The binder covered a largely helical face of the HigA family addiction module antitoxin from Oceanibaculum nanhaiense, where a nonpolar patch lay between a row of acidic side chains and a short polar loop. All structures were computed, and each reported effect rests on a prediction of the interface rather than a measurement.

Target sequence: MAAATATATRDAFAIVTPGDVLKEEFLAEYGLSQNALARAIGISPNRIAEIVNDRRRITADTALRLGLYFGNSPEFWLNLQSQYDLKLAQRALGEEEARRIKAHKAA

Starting design, a 69-residue minibinder: MSILEELDLFEELLKKIHRKSLRDLKQFFKEQGVSEEISDRAIQKVIIDYLSLKKAIEKLEKEVKEENQ

In silico complex, binder last:
């Protein structure tokens, strides 16, 4: 049960990207084009397209601009990016390599 | 109704529930004076969970279409 559940969870749940969130919950929901967003926050449409397509990380500068425009915190965007980066790193590390890393004994 | 039509209807229903839930949650946090840090974290979790489920439904639809080919 637990092993099968873990396997199904890994295979069944695609990682949600910062691009997915920007595209689906903001651009699509508000009826905004990538070009309109780019003009509104003063960055190139190419940079918006790269974020939406998961080819560019959301930097602090972009997070500030998105937060000002959409009315959420810059930390919303930065935390979204860091959680995604961690999920990718966890997937790449793998169980065997993780077992090779011994936890430090604090006492 | 076909499985594909049922999945489309479910996805539309899920979207409506998500929109209402998100609006209501934001309003609740505002009325209760919940800090922006806590409210944004909760809202982000709701959004991520919804998009994860939406992706899973879309993957299932793709698999069904490929099976029917």
């Amino acid at each position: 049960m637990a092993a099968a559940t873990a396997t199904a969870t890994r295979d069944a749940f695609a990682i949600v990207t910062p691009g997915d969130v920007l595209k689906e919950e903001f651009l699509a929901e508000y009826g905004l084009s990538q070009n309109a967003l780019a003009r509104a926050i003063g960055i190139s449409p190419n940079r918006i397209a790269e974020i939406v397509n998961d080819r560019r990380r959301i930097t602090a500068d972009t997070a500030l601009r998105l937060g000002l425009y959409f009315g959420n915190s810059p930390e919303f965007w930065l935390n979204l990016q860091s959680q995604y980066d961690l999920k990718l790193a966890q997937r790449a590390l793998g169980e065997e390599e993780a077992r090779r890393i011994k936890a430090h004994k604090a006492a | 109704m076909s499985i594909l039509e049922e999945l489309d209807l479910f996805e539309e229903l899920l979207k409506k529930i998500h929109r209402k839930s998100l609006r209501d949650l934001k309003q609740f946090f505002k009325e209760q004076g919940v800090s922006e840090e806590i409210s944004d974290r909760a809202i982000q979790k709701v959004i991520i969970d919804y998009l994860s489920l939406k992706k899973a439904i879309e993957k299932l639809e793709k698999e069904v279409k490929e099976e029917n080919q």

Each variant was compared with its parent, the best design up to that point. Replaced residues always belonged to the binder, and their contact partners to the target.

The first variant combined Arg19Lys, Arg41Glu and Gln44Ala. Arg19, on the binder's first helix, had formed salt bridges with the target's Glu25 and Glu29. On the second helix, Arg41 had no stable partner, while Gln44 lay against Phe76 and Leu80 and hydrogen-bonded to Gln83 and the Phe76 backbone. The model suggested that the replacements left affinity far lower than before. No reliable placement emerged, although alanine could not have supplied the glutamine's hydrogen bonds.

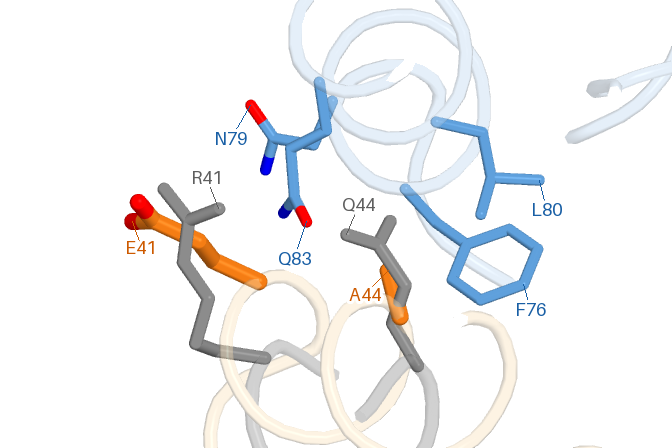
Gln44Ala and Arg41Glu near the target's Phe76, Asn79, Leu80 and Gln83, with old side chains gray, new ones orange and target residues blue. In every panel, a dashed line is a polar contact in that particular model; the text goes by what most predictions agree on, which may be fewer bonds.

Arg19Tyr was paired with Leu51Trp, which replaced a second-helix leucine nestled among the target's Val16, Asp20, Val21 and Glu24. In the prediction, the pair appeared to compromise binding severely. Both new residues hydrogen-bonded to Glu25, but the salt bridges from position 19 vanished and the binder's His18 no longer rested against Glu25. Neutral hydrogen bonds may have been poor substitutes for charge pairing.

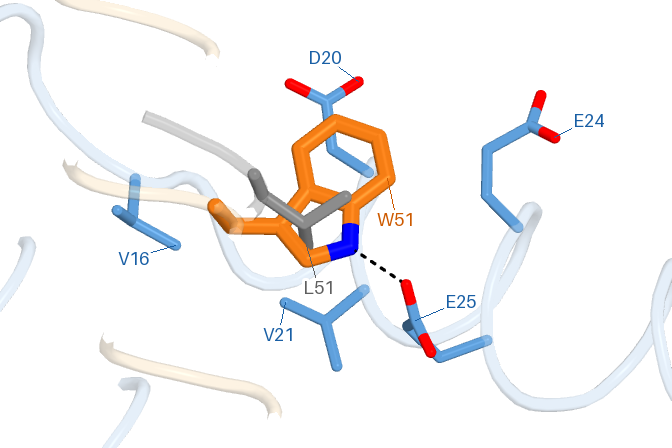
Leu51Trp among the target's Val16, Asp20, Val21, Glu24 and Glu25.

Glu36Asp shortened a second-helix residue hydrogen-bonded to the backbone of the target's Ser73, while Gln44His and Leu51Tyr placed rings at the Phe76 and Val21 contacts. This binder was predicted to hold the target far less well than the parent. Its position was too uncertain to reveal a cause.

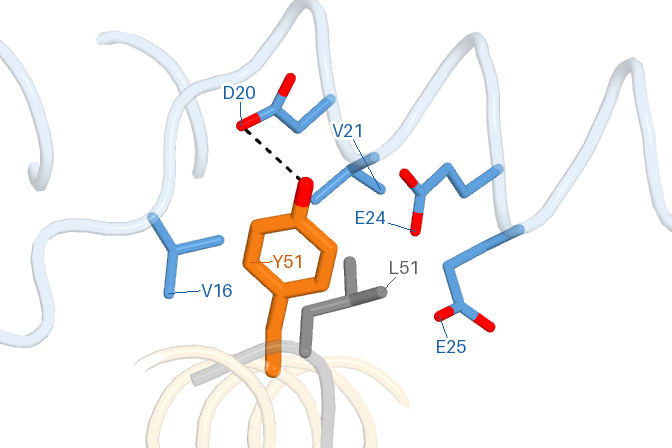
Leu51Tyr beside the target's Val16, Val21 and Glu24.

Arg19Gln and Leu51Glu altered the charge at both the salt-bridging arginine and the nestled leucine. They were likely a major setback for predicted affinity. The binder shifted, Gln19 merely rested on Glu29, and Glu51 approached the target's Glu25, suggesting that attraction had given way to repulsion.

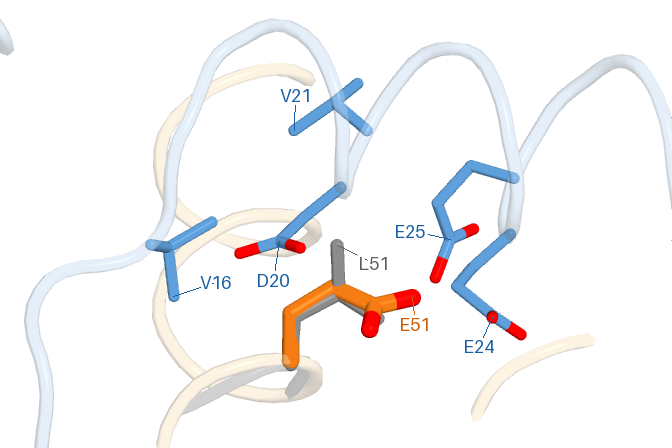
Leu51Glu beside the target's Asp20, Glu24 and Glu25.

Glu36Asp, at the Ser73 contact, returned with Arg41Ile at the unpartnered position and Ile48His, where isoleucine had touched the target's Val16 and Leu80. Modelled affinity fell. His48 retained only Val16, and neither Asp36 nor Ile41 held a partner; aspartate was perhaps too short to reach the loop.

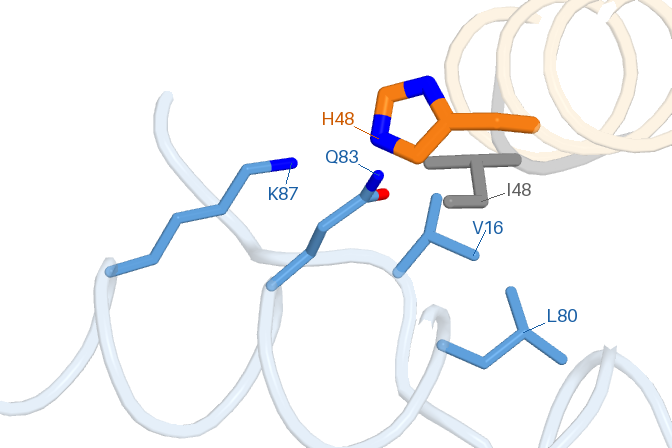
Ile48His near the target's Val16 and Leu80.

Leu51Phe enlarged the leucine, and Lys55Met replaced a lysine that lay against the target's Val16 and paired with Asp20. Computed binding appeared to suffer greatly. Phe51 kept the leucine's neighbors and added Glu25, against which His18 ceased to rest, while Met55 touched Ala14 and Val16. The added nonpolar contact apparently could not offset the lost salt bridge or possible crowding.

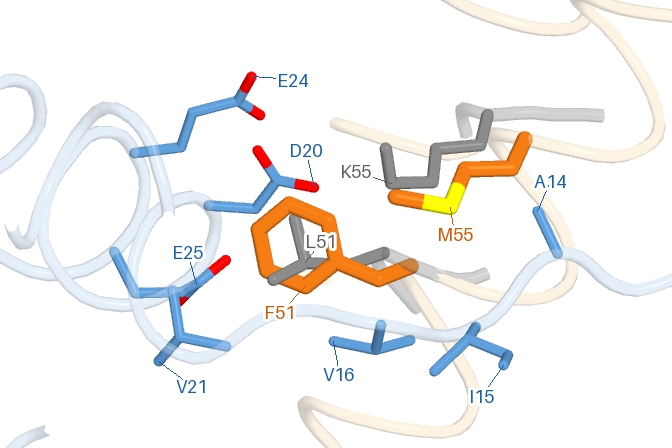
Leu51Phe and Lys55Met near the target's Ala14, Val16, Asp20 and Glu25.

Arg41Lys conserved the unpartnered charge, while Leu51Ser put a small polar group at the leucine's site. The variant was expected to bind much more weakly than the parent. Ser51 reached only Val16, which the binder's Ile48 lost. Although Lys55 and Ala56 gained the target's Ile15 and Phe13, respectively, serine probably left the site underfilled.

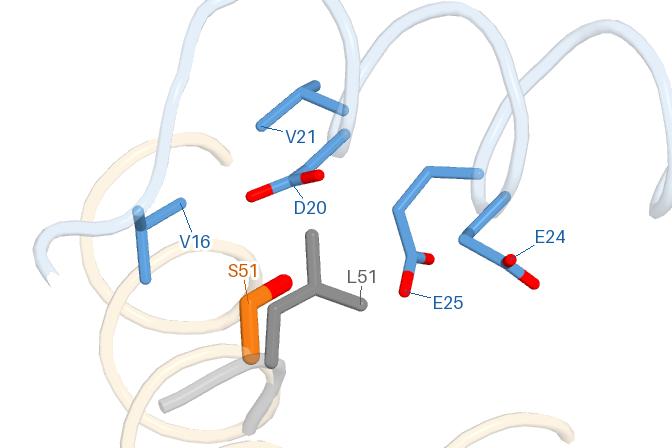
Leu51Ser facing the target's Val16, Asp20, Val21 and Glu24.

Glu36Tyr and Gln44Asp changed residues bonded to the target backbone at Ser73 and Phe76, and Arg41Val accompanied them. The set was likely a severe loss for modelled binding. No dependable complex was obtained, though aspartate would lack both the reach and the hydrogen-bond donor of glutamine.

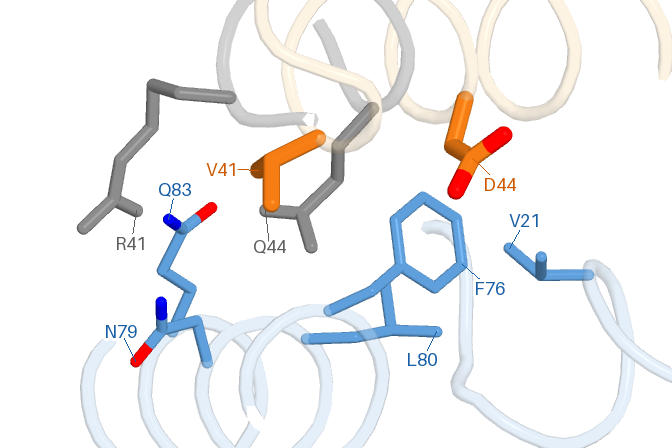
Gln44Asp and Arg41Val, laid onto the parent's pose, near the target's Phe76, Asn79 and Leu80.

Arg41Leu, Leu51Arg and Lys55Phe replaced the free arginine, the leucine at Val21 and the lysine paired with Asp20. The model put affinity far below the parent's. Leu41 grazed Asn79, Phe55 lay against Ala14, Val16 and Asp20, and Arg51 formed salt bridges with Asp20 and Glu25 but lost Val21. Complementary charge seemingly could not replace a close nonpolar fit.

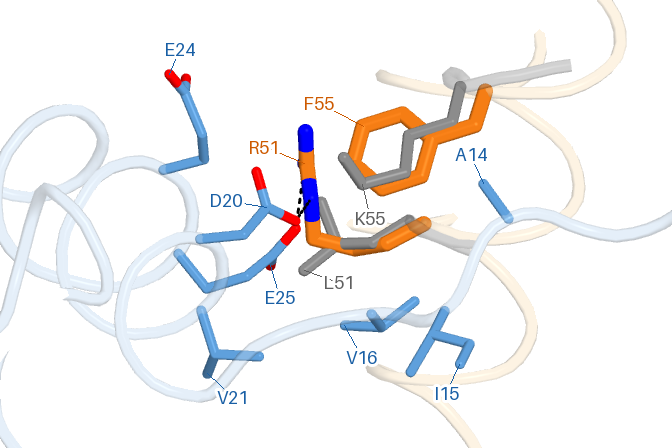
Leu51Arg and Lys55Phe near the target's Val16, Asp20, Val21 and Glu25.

Leu51Glu and Lys55Met, at those same Val21 and Asp20 contacts, were joined by Ser52Asn, where serine had brushed Val16. Predicted binding appeared badly compromised. The binder could not be placed with confidence, plausibly because it brought added negative charge to an acidic surface.

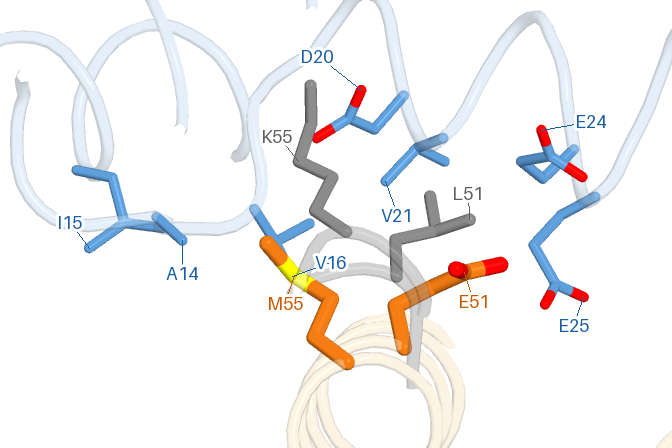
Leu51Glu and Lys55Met near the target's Val16, Asp20 and Glu24.

Lys15Tyr replaced a first-helix residue without a stable partner, and Ile48Val trimmed the contact with Val16 and Leu80. This binder was predicted to hold the target better than its parent, and became the new parent. Tyr15 lay against the target's Glu29 and hydrogen-bonded to it, while Val48 kept only Val16 and the binder's Gln44 lost its bond to Gln83. The tyrosine may have outweighed these losses, but neither replacement was tested alone.

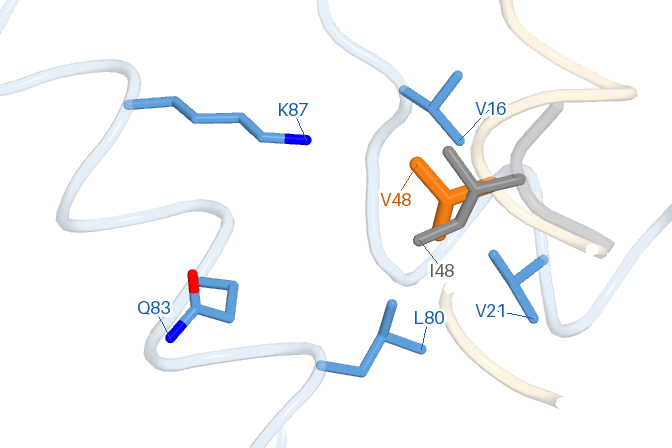
Ile48Val near the target's Val16, Val21 and Leu80.

Gln44Ser, Leu51Val and Lys55Thr shortened the residues engaging Phe76, Val21 and Asp20. They were likely a large step backward in predicted affinity. Ser44 touched Phe76 without hydrogen-bonding, Val51 kept only Val16 and Glu24, Thr55 disengaged, and the binder's Asp40 lost its bond to the Ser73 backbone. The shorter side chains probably could not span the interface.

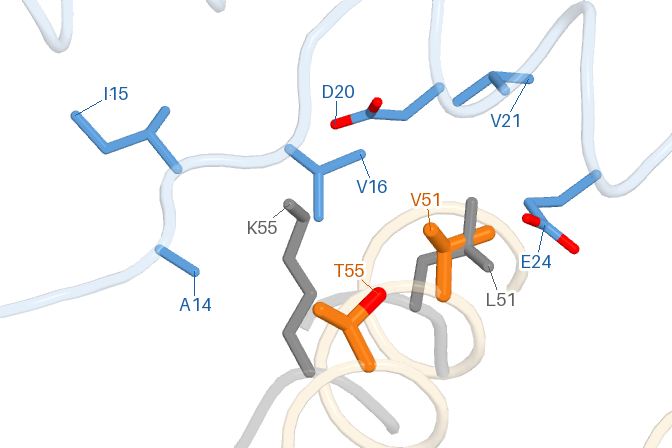
Leu51Val and Lys55Thr near the target's Val16, Asp20, Val21 and Glu24.

Lys26Arg and Lys59Ala, one on each helix, changed residues with no lasting target contact. The model left affinity about where it was, and the parent was retained. Neither new residue found a partner, consistent with positions outside the interface.

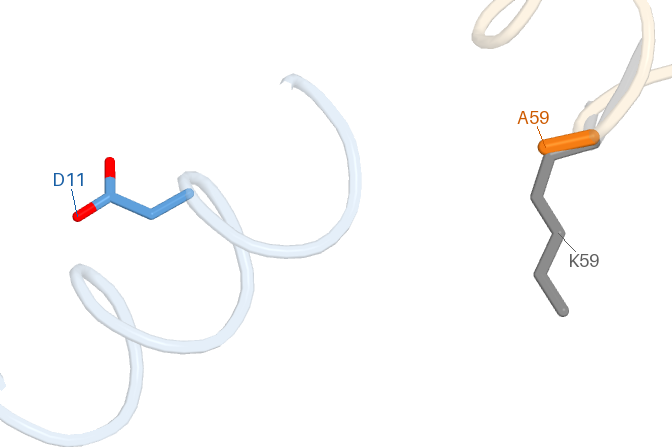
Lys59Ala with the target's Asp11.

Ile43Ala and Lys54Glu replaced second-helix residues that had only grazed Phe76 and Glu24, respectively, and Glu63Tyr one with no partner. Modelled binding appeared greatly weakened, and no reliable arrangement was found. Such light contacts did not explain the loss, although Glu54 might have repelled the target's Glu24.

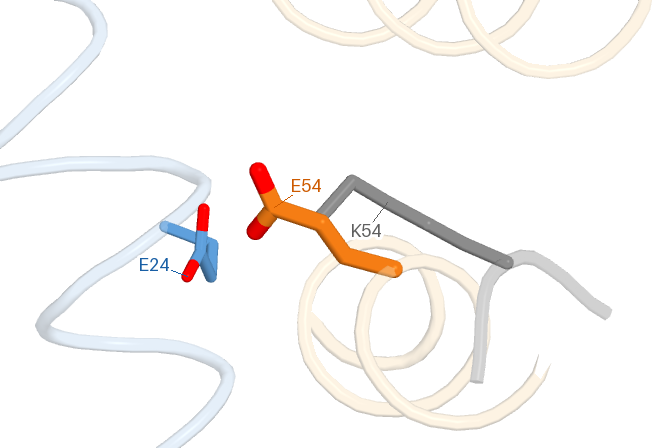
Lys54Glu, laid onto the parent's pose, beside the target's Glu24.

His18Arg replaced a histidine hydrogen-bonded to Glu25, Leu51Ala truncated the nestled leucine, and Glu63Lys reversed an unpartnered charge. The variant was expected to bind far worse than the parent. Its placement was unresolved, but alanine would presumably leave a gap over Val21.

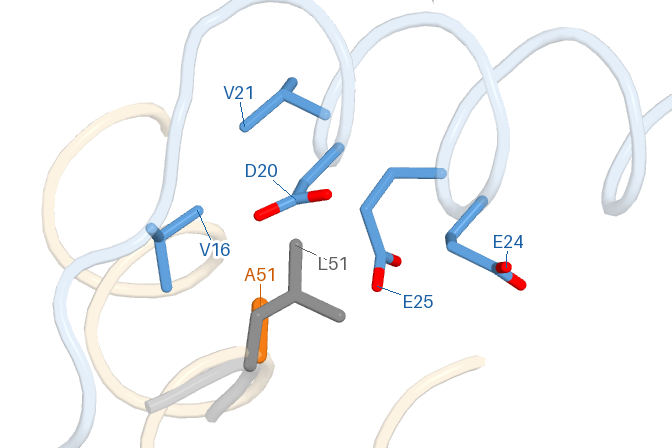
Leu51Ala facing the target's Val16, Asp20, Val21 and Glu24.

Glu36Gln neutralized the Ser73 contact, Glu37Val replaced an unpartnered neighbor, and Arg41Ala removed a side chain that now brushed Asn79. Together they were likely an improvement in predicted affinity, and were carried forward. Gln36 hydrogen-bonded to the target's Gly71 backbone and lay along Asn72 and Ser73, Val37 skimmed Ser73 and Glu75, and Ala41 had no stable contact. An amide able to donate a hydrogen bond, and less negative charge near Glu75, may both have helped.

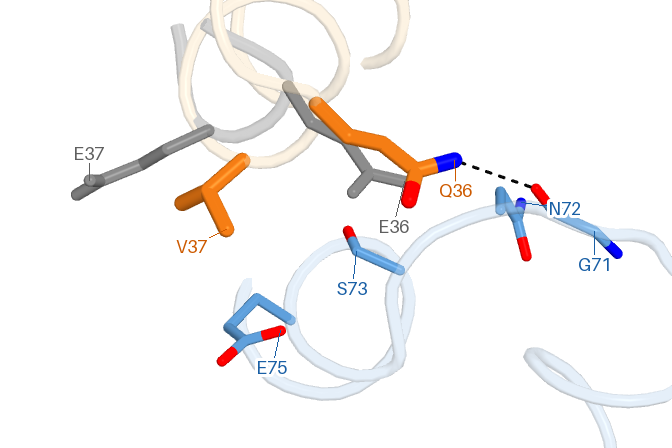
Glu36Gln and Glu37Val beside the target's Gly71, Asn72, Ser73 and Glu75.

Leu22Ile, at a first-helix position in marginal contact with Glu25, was combined with Lys59Ala at a free one. The model suggested essentially unchanged affinity, so the parent stood. Ile22 was equally marginal and Ala59 remained free, probably leaving the interface undisturbed.

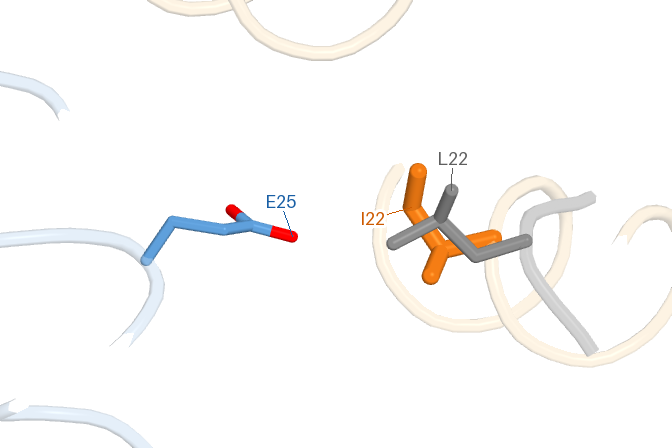
Leu22Ile near the target's Glu25.

Leu22Ile, at that light Glu25 contact, was also paired with Lys26Arg at an unpartnered position. The pair appeared neutral for predicted binding and was not retained. Neither residue gained a partner, and new contacts elsewhere, from the binder's His18 to Glu25 and a salt bridge from Lys54 to Glu24, brought no evident benefit.

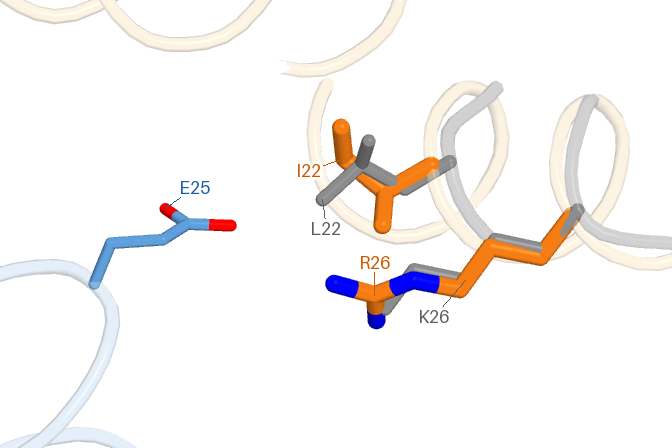
Leu22Ile and Lys26Arg with the target's Glu25.

The best design overall carried Lys15Tyr, Glu36Gln, Glu37Val, Arg41Ala and Ile48Val. It had a confidently modelled interface and was predicted to bind better than the starting design.

Final sequence: MSILEELDLFEELLYKIHRKSLRDLKQFFKEQGVSQVISDAAIQKVIVDYLSLKKAIEKLEKEVKEENQ

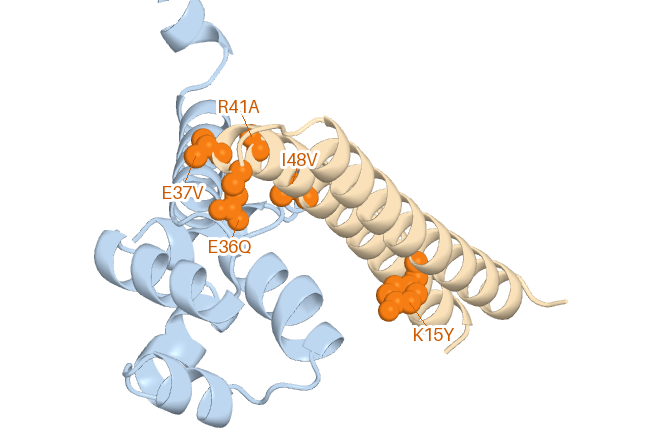
The final complex, with the target pale blue, the binder pale orange and side chains differing from the start as orange spheres.

The predictions favored a binder that met the target's acidic row with positive charges and hydrogen-bond donors: Arg19 for Glu25 and Glu29, Lys55 for Asp20, His18 for Glu25 and Tyr15 for Glu29. Over Val16 and Val21 they favored medium-sized aliphatic side chains, namely Ile47, Val48 and Leu51. The target's stretch from Gly71 to Phe76 suited polar residues able to reach its backbone, here Gln36, Asp40 and Gln44, whereas binder positions 22, 26 and 59 tolerated the changes tried.

Every variant that replaced Leu51, Arg19, Gln44 or Lys55 was predicted to bind much worse, although each carried other replacements, so individual contributions remained inferences. On that evidence, the changes to avoid were enlarging, shrinking or charging position 51, shortening the backbone-binding side chains, giving up the salt bridges of Arg19 and Lys55, and adding negative charge opposite the acidic row.